# Mutating an antibody Fv against a LytTR-type domain

The target is an HTH LytTR-type domain-containing protein from Lachnospiraceae.

Target sequence: MGQVTLTFVEGEAALEPDEILYIETCRHKNIFHTKERTYSIYRKMDEIEALMEGMEFLRCHQSFLVNMRYIRKISSYVMTLTTGQELSVPKARYREVKRRYAEYLERDKR

Starting Fv, numbered sequentially along each chain: VH: QVQLVQSGAEVKKPGASVKVSCKASGYTFTSYSMHWVRQAPGQGLEWMGYISTSSGSTKYNEKFRGKATMTSDTSASTAYMELSSLRSDDTAVYYCARIRRGRLGFAYWGQGTTVTVSS VL: DIVMTQSPSTLSASVGDRVTITCKASQDVYFEFAWYQQKPGKAPKLLISDVDDLESGVPSRFSGSGSGTEFTLTISSLQPDDFATYFCQQSGGFSYTFGQGTKLEIK

The predicted pose of the binder on its target:
């Protein structure tokens, strides 16, 4: 379905995938960074990644799950977001991350 | 091919309502929000808001809150924008627009619908 | 709301000239920024997204630059087809806004 409905530390919220920029692991929480504010949840990143399946998110790091809509570029082991934020991409993942992003960009031409 | 085809021009009297349609084709309608942009005669572009075609949630530019109501019909792949309590300064061309994948600019536009409000 | 201010409002130039149009944002919009071309009676056409990413089919004489609060559209060698009005747009805020437009007139 179109919205992500979860029980966050802040309470139950229904989030539009288009407004989620990225999700970040911080200690024992995962933080949803949205256009307006952050939401925190104790669920594991692997579980969150499974819930976001089909919503065009990319796991570029064990601690980052990124909405590909907000990726500006991927270069020199760094993912730059449209907000100017820079997220590291480990060498072990780099080739696959770049491949996934290139495929994502190509689908609009279908 | 992605196409956005809008309903035809409308002439209305003050106080009336108008509902503009935007029929989408060439893509999965529920995969992209639909935006609305207006352009008054001789004026620039104003973003009015969007509707999430998958959830029905809306976000409005505050200027148009209460004036515009955005809806969609997923079975018809069509977005709608209704303007209520029309005034002469609502005279404008109204566009629907969609982003392209992976970028935030509006890559696809409807042809525009001229709404004229006159007594 | 983020105010987008374009300069100049009107620009006259000759075929072959290098032309620049500037857009200034009232707040940092990072790279969430686009340029459009509009001809009379037509819908706007996206030229550049993400500040400097040229849309498919747009001639290479068009280029964009900037970040944060100041952005520039450049046409390196003006052609007759480039007579139009140009708009900038930010999408980094909660509410999307356009600049007021720059009318490019060919002498």
């Amino acid at each position: 379905m179109g919205q992500v409905t979860l029980t966050f530390v802040e309470g139950e919220a229904a989030l539009e995938p288009d407004e989620i920029l990225y999700i970040e692991t911080c200690r024992h929480k995962n933080i949803f960074h949205t256009k307006e504010r952050t939401y925190s949840i104790y669920r594991k990143m692997d579980e969150i990644e499974a819930l976001m399946e089909g919503m065009e998110f990319l796991r570029c790091h064990q601690s980052f799950l990124v909405n590909m809509r907000y990726i500006r570029k991927i270069s020199s082991y760094v993912m730059t977001l449209t907000t100017g934020q820079e997220l590291s991409v480990p060498k072990a993942r780099y080739r696959e991350v770049k491949r996934r992003y290139a495929e994502y960009l190509e689908r609009d031409k279908r | 091919q992605v196409q956005l085809v809008q309903s035809g021009a409308e002439v209305k009297k003050p106080g009336a309502s108008v509902k503009v349609s935007c029929k989408a084709s060439g893509y999965t309608f529920t995969s992209y929000s639909m935006h609305w942009v207006r352009q008054a005669p001789g004026q620039g572009l104003e973003w009015m808001g969007y509707i999430s075609t998958s959830s029905g949630s809306t976000k409005y530019n505050e200027k148009f809150r209460g004036k515009a109501t955005m809806t969609s019909d997923t079975s018809a792949s069509t977005a709608y924008m209704e303007l209520s309590s029309l005034r002469s300064d609502d005279t404008a061309v109204y566009y629907c627009a969609r982003i392209r994948r992976g970028r935030l600019g509006f890559a696809y536009w409807g042809q525009g619908t001229t709404v004229t409000v006159s007594s | 709301d983020i105010v987008m201010t374009q300069s100049p409002s009107t620009l006259s130039a000759s075929v072959g000239d290098r032309v620049t149009i500037t857009c200034k944002a009232s707040q940092d919009v990072y790279f969430e920024f686009a340029w459009y071309q509009q001809k009379p009676g037509k819908a706007p056409k996206l030229l550049i997204s993400d500040v400097d990413d040229l849309e498919s089919g747009v001639p290479s004489r068009f280029s964009g630059s900037g970040s944060g609060t100041e952005f520039t559209l450049t046409i390196s060698s003006l052609q007759p087809d480039d007579f139009a009005t140009y708009f900038c747009q930010q999408s980094g805020g909660f509410s999307y806004t356009f600049g007021q437009g720059t009318k490019l007139e060919i002498k």

Every structure and effect described here comes from computational prediction, not from measurement.

## Round 1: heavy S54E

Problem: If we make heavy S54E, do we lose predicted affinity?

Solution: Yes, predicted affinity falls sharply. Heavy S54, in CDR-H2, only grazes target M1 and G2, and with glutamate there the complex cannot be modelled reliably. A longer, charged side chain may fit poorly against the target's N-terminus. The starting design remains our baseline.

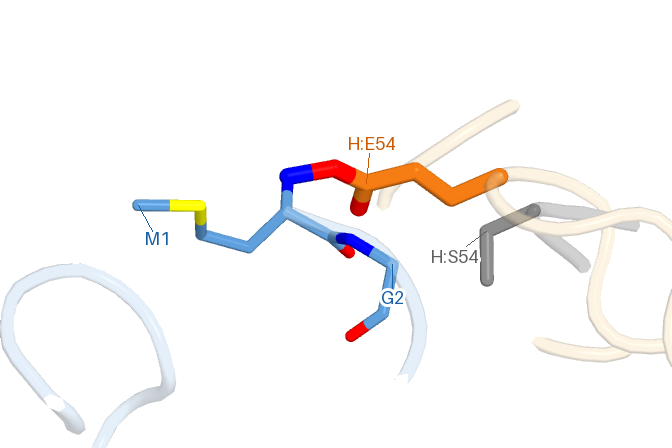
Heavy S54E is shown near target M1 and G2, with the old side chain gray, the new one orange and target residues blue. Only one of the repeated predictions is pictured each time, with dashes for its possible hydrogen bonds; some don't hold up in repeat predictions, and the text doesn't count them.

## Round 2: light E32L

Problem: Should we label light E32L a gain, a loss or neutral for predicted binding?

Solution: A large loss, so we keep glutamate. In CDR-L1, light E32 forms a salt bridge with target K35 and hydrogen-bonds to target T82 while resting against it. The variant has no dependable docking arrangement. Leucine offers neither charge nor hydrogen bonding, which probably explains the cost.

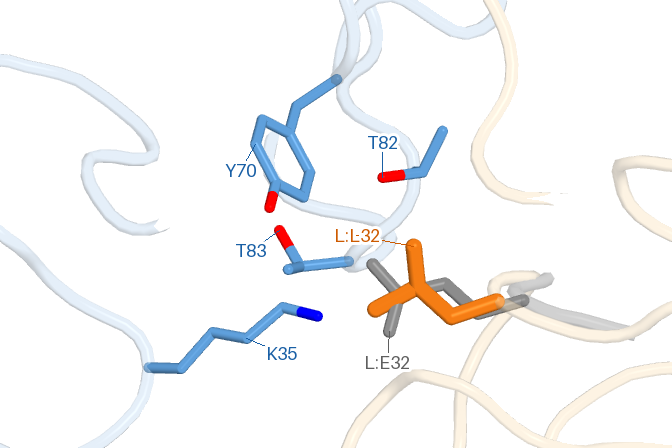
Light E32L is shown with target K35, Y70, T82 and T83.

## Round 3: heavy L104M / light Y30L

Problem: Is heavy L104M / light Y30L predicted to bind more tightly or more loosely than the baseline?

Solution: Far more loosely, and neither mutation is kept. Heavy L104 in CDR-H3 nestles against target R69, Y70 and T82, while light Y30 in CDR-L1 leans on target T83. The variant cannot be placed with confidence, and we cannot tell whether the flexible methionine, the missing ring or both are responsible.

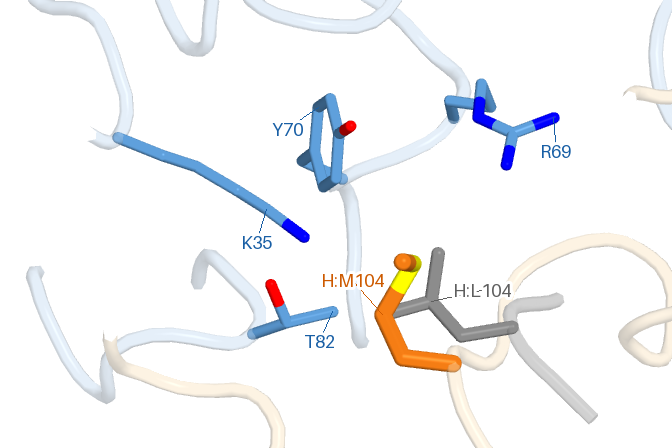
Heavy L104M is shown with target K35, R69, Y70 and T82.

## Round 4: heavy R103Y

Problem: What binding outcome should we expect from heavy R103Y?

Solution: Binding is likely much impaired, so arginine stays. Heavy R103 in CDR-H3 hydrogen-bonds to Y101 on a target helix, and the variant yields no trustworthy complex. A rigid tyrosine ring may be unable to reproduce the reach and bonding geometry of arginine.

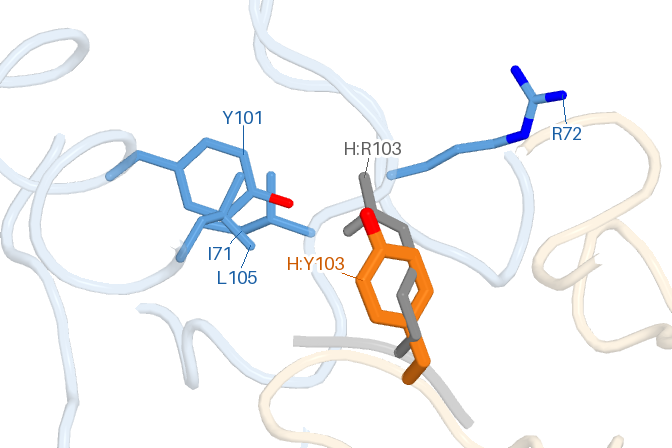
Heavy R103Y, laid onto the earlier design's pose, is shown with target I71, R72, Y101 and L105.

## Round 5: heavy T53P

Problem: If we make heavy T53P, does predicted affinity drop?

Solution: No, it stays about the same. Neither threonine nor proline at this CDR-H2 position touches the target steadily, which may explain the tolerance. Heavy S55 and S57 gain packing against target G2 and Q3 respectively, while heavy L104 loses its contact with target R69. The baseline keeps threonine.

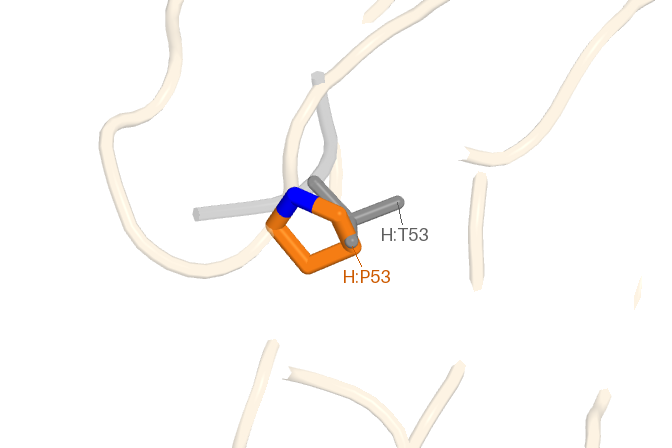
Heavy T53P is shown, with no target residue close enough to draw.

## Round 6: heavy S52N

Problem: Is heavy S52N a gain, a loss or neutral for modelled binding?

Solution: A gain, and it enters the baseline. Serine at this CDR-H2 position hydrogen-bonds to target E16. Asparagine keeps that bond and also reaches the backbone of target M1, plausibly because its amide extends farther and can serve several partners.

Its neighbours adjust too. Heavy S55 gives up target Q3 and E16 to lie against G2, heavy S57 settles against target Q3, and heavy K59 against target E19. The benefit may come from this whole rearrangement.

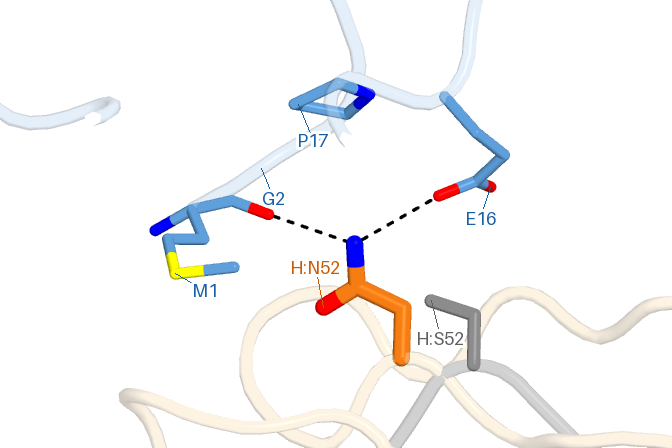
Heavy S52N is shown with target M1, G2, E16 and P17.

## Round 7: heavy L104W

Problem: Relative to the baseline, is heavy L104W a tighter or a looser predicted binder?

Solution: Much looser, so leucine stays. Heavy L104 now sits against target Y70 and T82, whereas the tryptophan variant finds no convincing placement. Its broad indole may be the wrong shape for this spot.

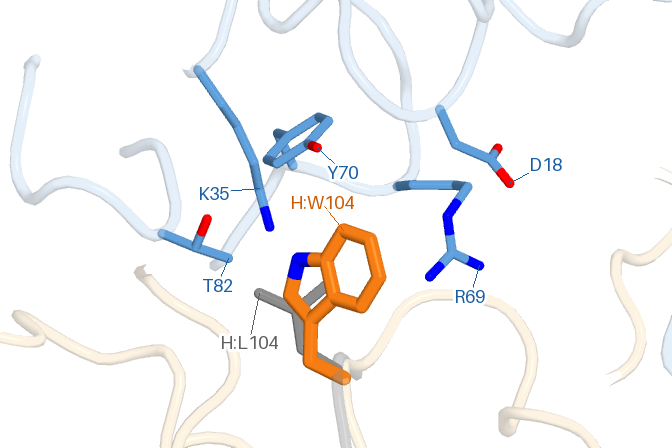
Heavy L104W is shown with target D18, K35, R69, Y70 and T82.

## Round 8: heavy R101V

Problem: What do we expect heavy R101V to do to binding?

Solution: It likely impairs binding severely, and we discard it. Heavy R101 in CDR-H3 forms a salt bridge with target E56 and lies along target Y104, R107 and D108, with backbone-mediated hydrogen bonds to R107 and D108. The variant's bound structure is uncertain, but a short, neutral valine cannot supply that salt bridge.

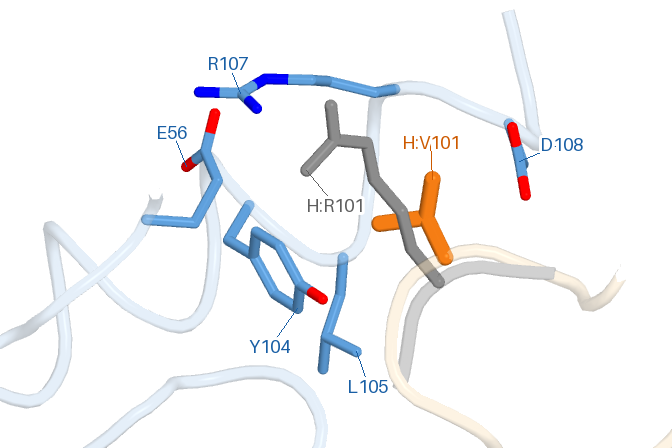
Heavy R101V is shown with target E56, Y104, R107 and D108.

## Round 9: light Y30G/F94V

Problem: If we make light Y30G/F94V, do we lose predicted affinity?

Solution: No, we gain it, and both mutations join the baseline. Light Y30 rests on target T83, whereas glycine only brushes T82 and T83. In CDR-L3, light V94 contacts target E36 as phenylalanine does. Elsewhere, heavy Y108 loses a hydrogen bond to target D108. These contacts do not explain the improvement, and we cannot credit either mutation alone.

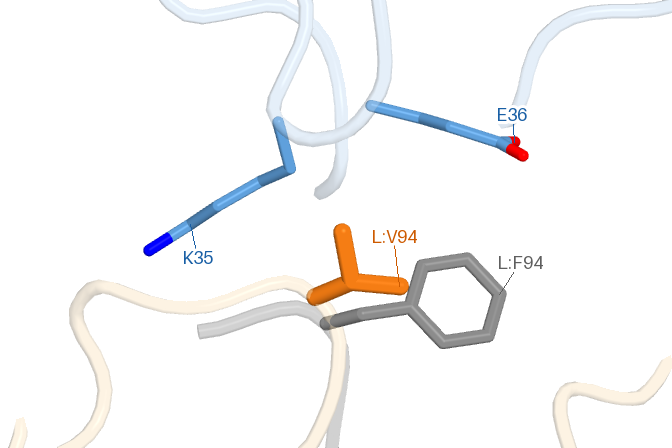
Light F94V is shown with target K35 and E36.

## Round 10: heavy L104W

Problem: On the present baseline, do we label heavy L104W a predicted gain, loss or neutral change?

Solution: A large loss again, and leucine remains. This time we can inspect the contacts. Tryptophan lies against target R69 and Y70 and hydrogen-bonds to the R69 backbone, but leucine's contact with target T82 disappears, as does the packing of heavy K59 against target E19. A new hydrogen bond apparently cannot make up for the altered fit.

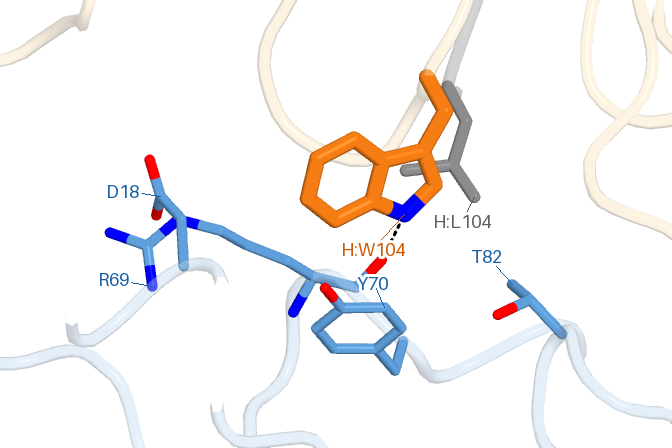
Heavy L104W is shown with target D18, R69, Y70 and T82.

## Round 11: heavy S33Y / light V94F

Problem: Is heavy S33Y / light V94F computed to be a tighter or a looser binder than the baseline?

Solution: Far looser, so we take neither mutation. Heavy S33 in CDR-H1 hydrogen-bonds to target D18, and light V94 touches target E36. No reliable complex emerges for the variant. Crowding by tyrosine is plausible, since earlier baselines accommodate light F94, but the paired change cannot establish that.

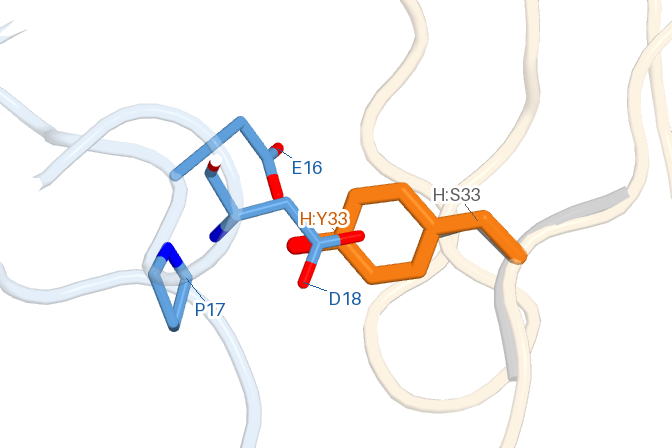
Heavy S33Y, laid onto the earlier design's pose, is shown with target E16, P17 and D18.

## Round 12: heavy R101V

Problem: What is the expected outcome of heavy R101V on the present baseline?

Solution: Binding is again likely to be greatly impaired, and arginine stays. Valine still lies against target Y104, R107 and D108 and makes a backbone hydrogen bond to D108. It also removes a positive charge close to target R107, while heavy S57 gains a hydrogen bond to target Q3. Yet the salt bridge to target E56 is gone, which suggests that this pairing outweighs those benefits.

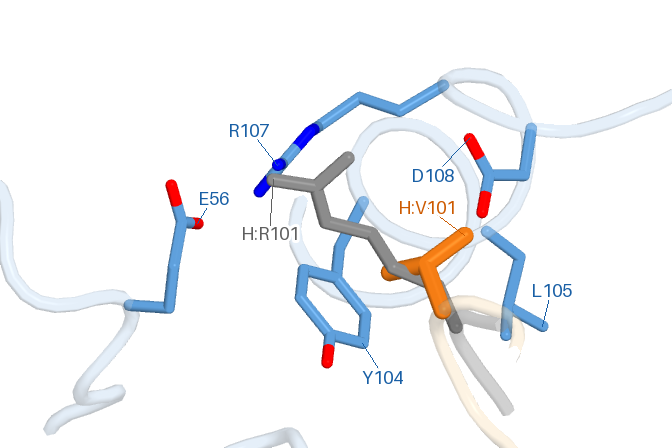
Heavy R101V is shown beside target E56, Y104, R107 and D108.

## Round 13: heavy S33K

Problem: If we make heavy S33K, does modelled affinity fall?

Solution: Yes, steeply, so we keep serine. Lysine replaces the hydrogen bond to target D18 with a salt bridge and packing. However, heavy Y32 loses its hydrogen bond to target D108, and heavy S57 its packing against target Q3. Heavy K59 gains a salt bridge to target E36 but loses packing against E19. Although its charge is complementary, lysine seems too long to fit without disturbing other contacts.

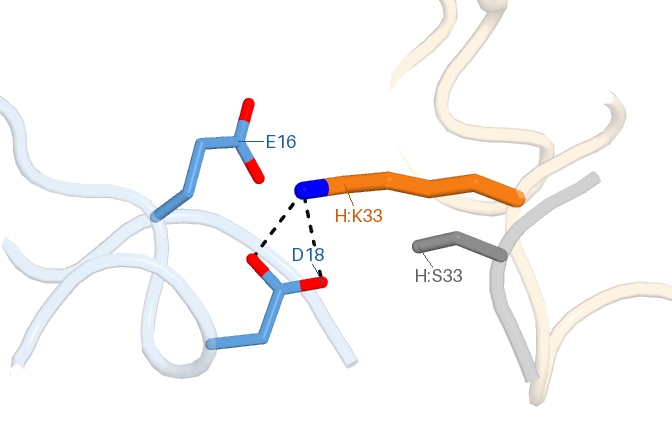
Heavy S33K is shown with target E16 and D18.

## Round 14: heavy I99Q

Problem: Does heavy I99Q count as a gain, a loss or neutral for predicted binding?

Solution: A gain, and this variant becomes the baseline. Heavy I99 in CDR-H3 hardly meets target R69, whereas glutamine hydrogen-bonds to it. An amide can accept a hydrogen bond from arginine, which a hydrocarbon side chain cannot do, so the better polar match is the probable reason.

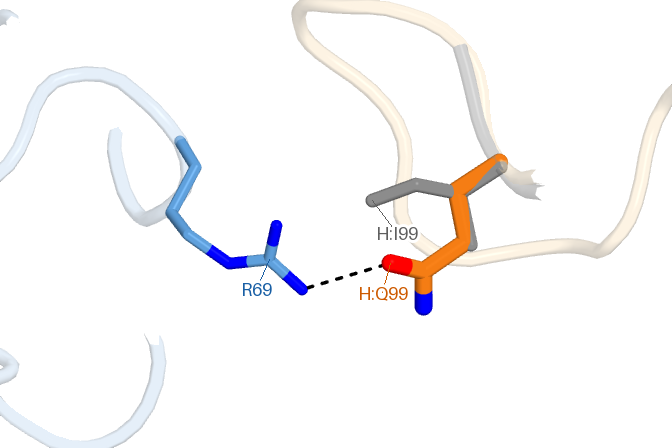
Heavy I99Q is shown with target R69.

## Round 15: light D52E

Problem: Relative to the baseline, is light D52E predicted to be a tighter or a looser binder?

Solution: Neither; predicted affinity roughly matches the baseline, which keeps aspartate. Both acids at this CDR-L2 position form a salt bridge with target R72, so the extra methylene seems easy to accommodate. Elsewhere, heavy R101 comes close to the like charge of target R107.

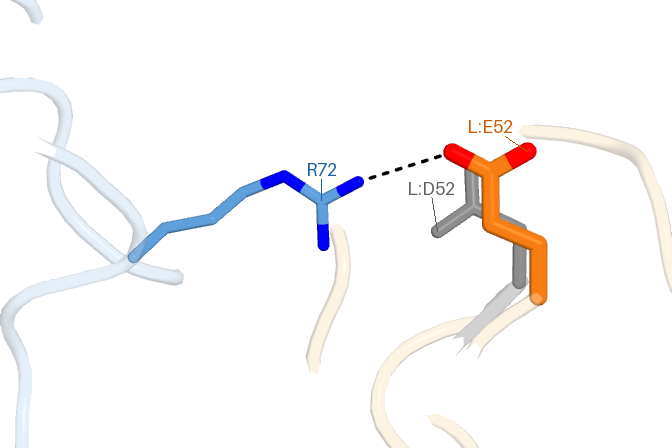
Light D52E is shown with target R72.

## Heavy S52N/I99Q with light Y30G/F94V

The best design overall carries these mutations. Its interface is confidently modelled, and it is predicted to bind far better than the starting Fv.

Final sequence: VH: QVQLVQSGAEVKKPGASVKVSCKASGYTFTSYSMHWVRQAPGQGLEWMGYINTSSGSTKYNEKFRGKATMTSDTSASTAYMELSSLRSDDTAVYYCARQRRGRLGFAYWGQGTTVTVSS VL: DIVMTQSPSTLSASVGDRVTITCKASQDVGFEFAWYQQKPGKAPKLLISDVDDLESGVPSRFSGSGSGTEFTLTISSLQPDDFATYFCQQSGGVSYTFGQGTKLEIK

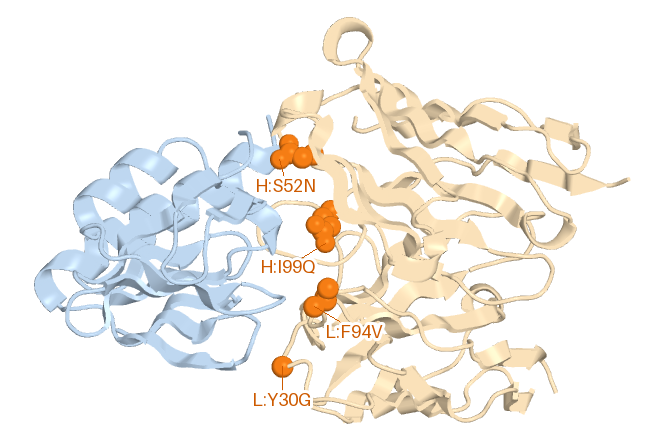
The whole final complex is shown with the target pale blue, the binder pale orange and the side chains that differ from the start as orange spheres.

So what does this target want from a binder? The predictions favor well-placed charges: arginine at heavy 101 for target E56, glutamate at light 32 for target K35 and T82, and either acid at light 52 for target R72. Heavy K59 and R98 also pair with target E19 and D108, though no round tests them.

They favor amides at heavy 52 and 99, facing target E16 and R69, small serines at heavy 33 and 54, and leucine at heavy 104 against target Y70 and T82. Light G30 and V94 are favored as a pair. Arginine is preferred to tyrosine at heavy 103, although the final contacts do not show why.

The changes to avoid, by these predictions, are swapping heavy R101 or light E32 for a hydrophobic residue and putting bulkier side chains at heavy 33, 54 or 104, even when the larger residue offers a new salt bridge or hydrogen bond.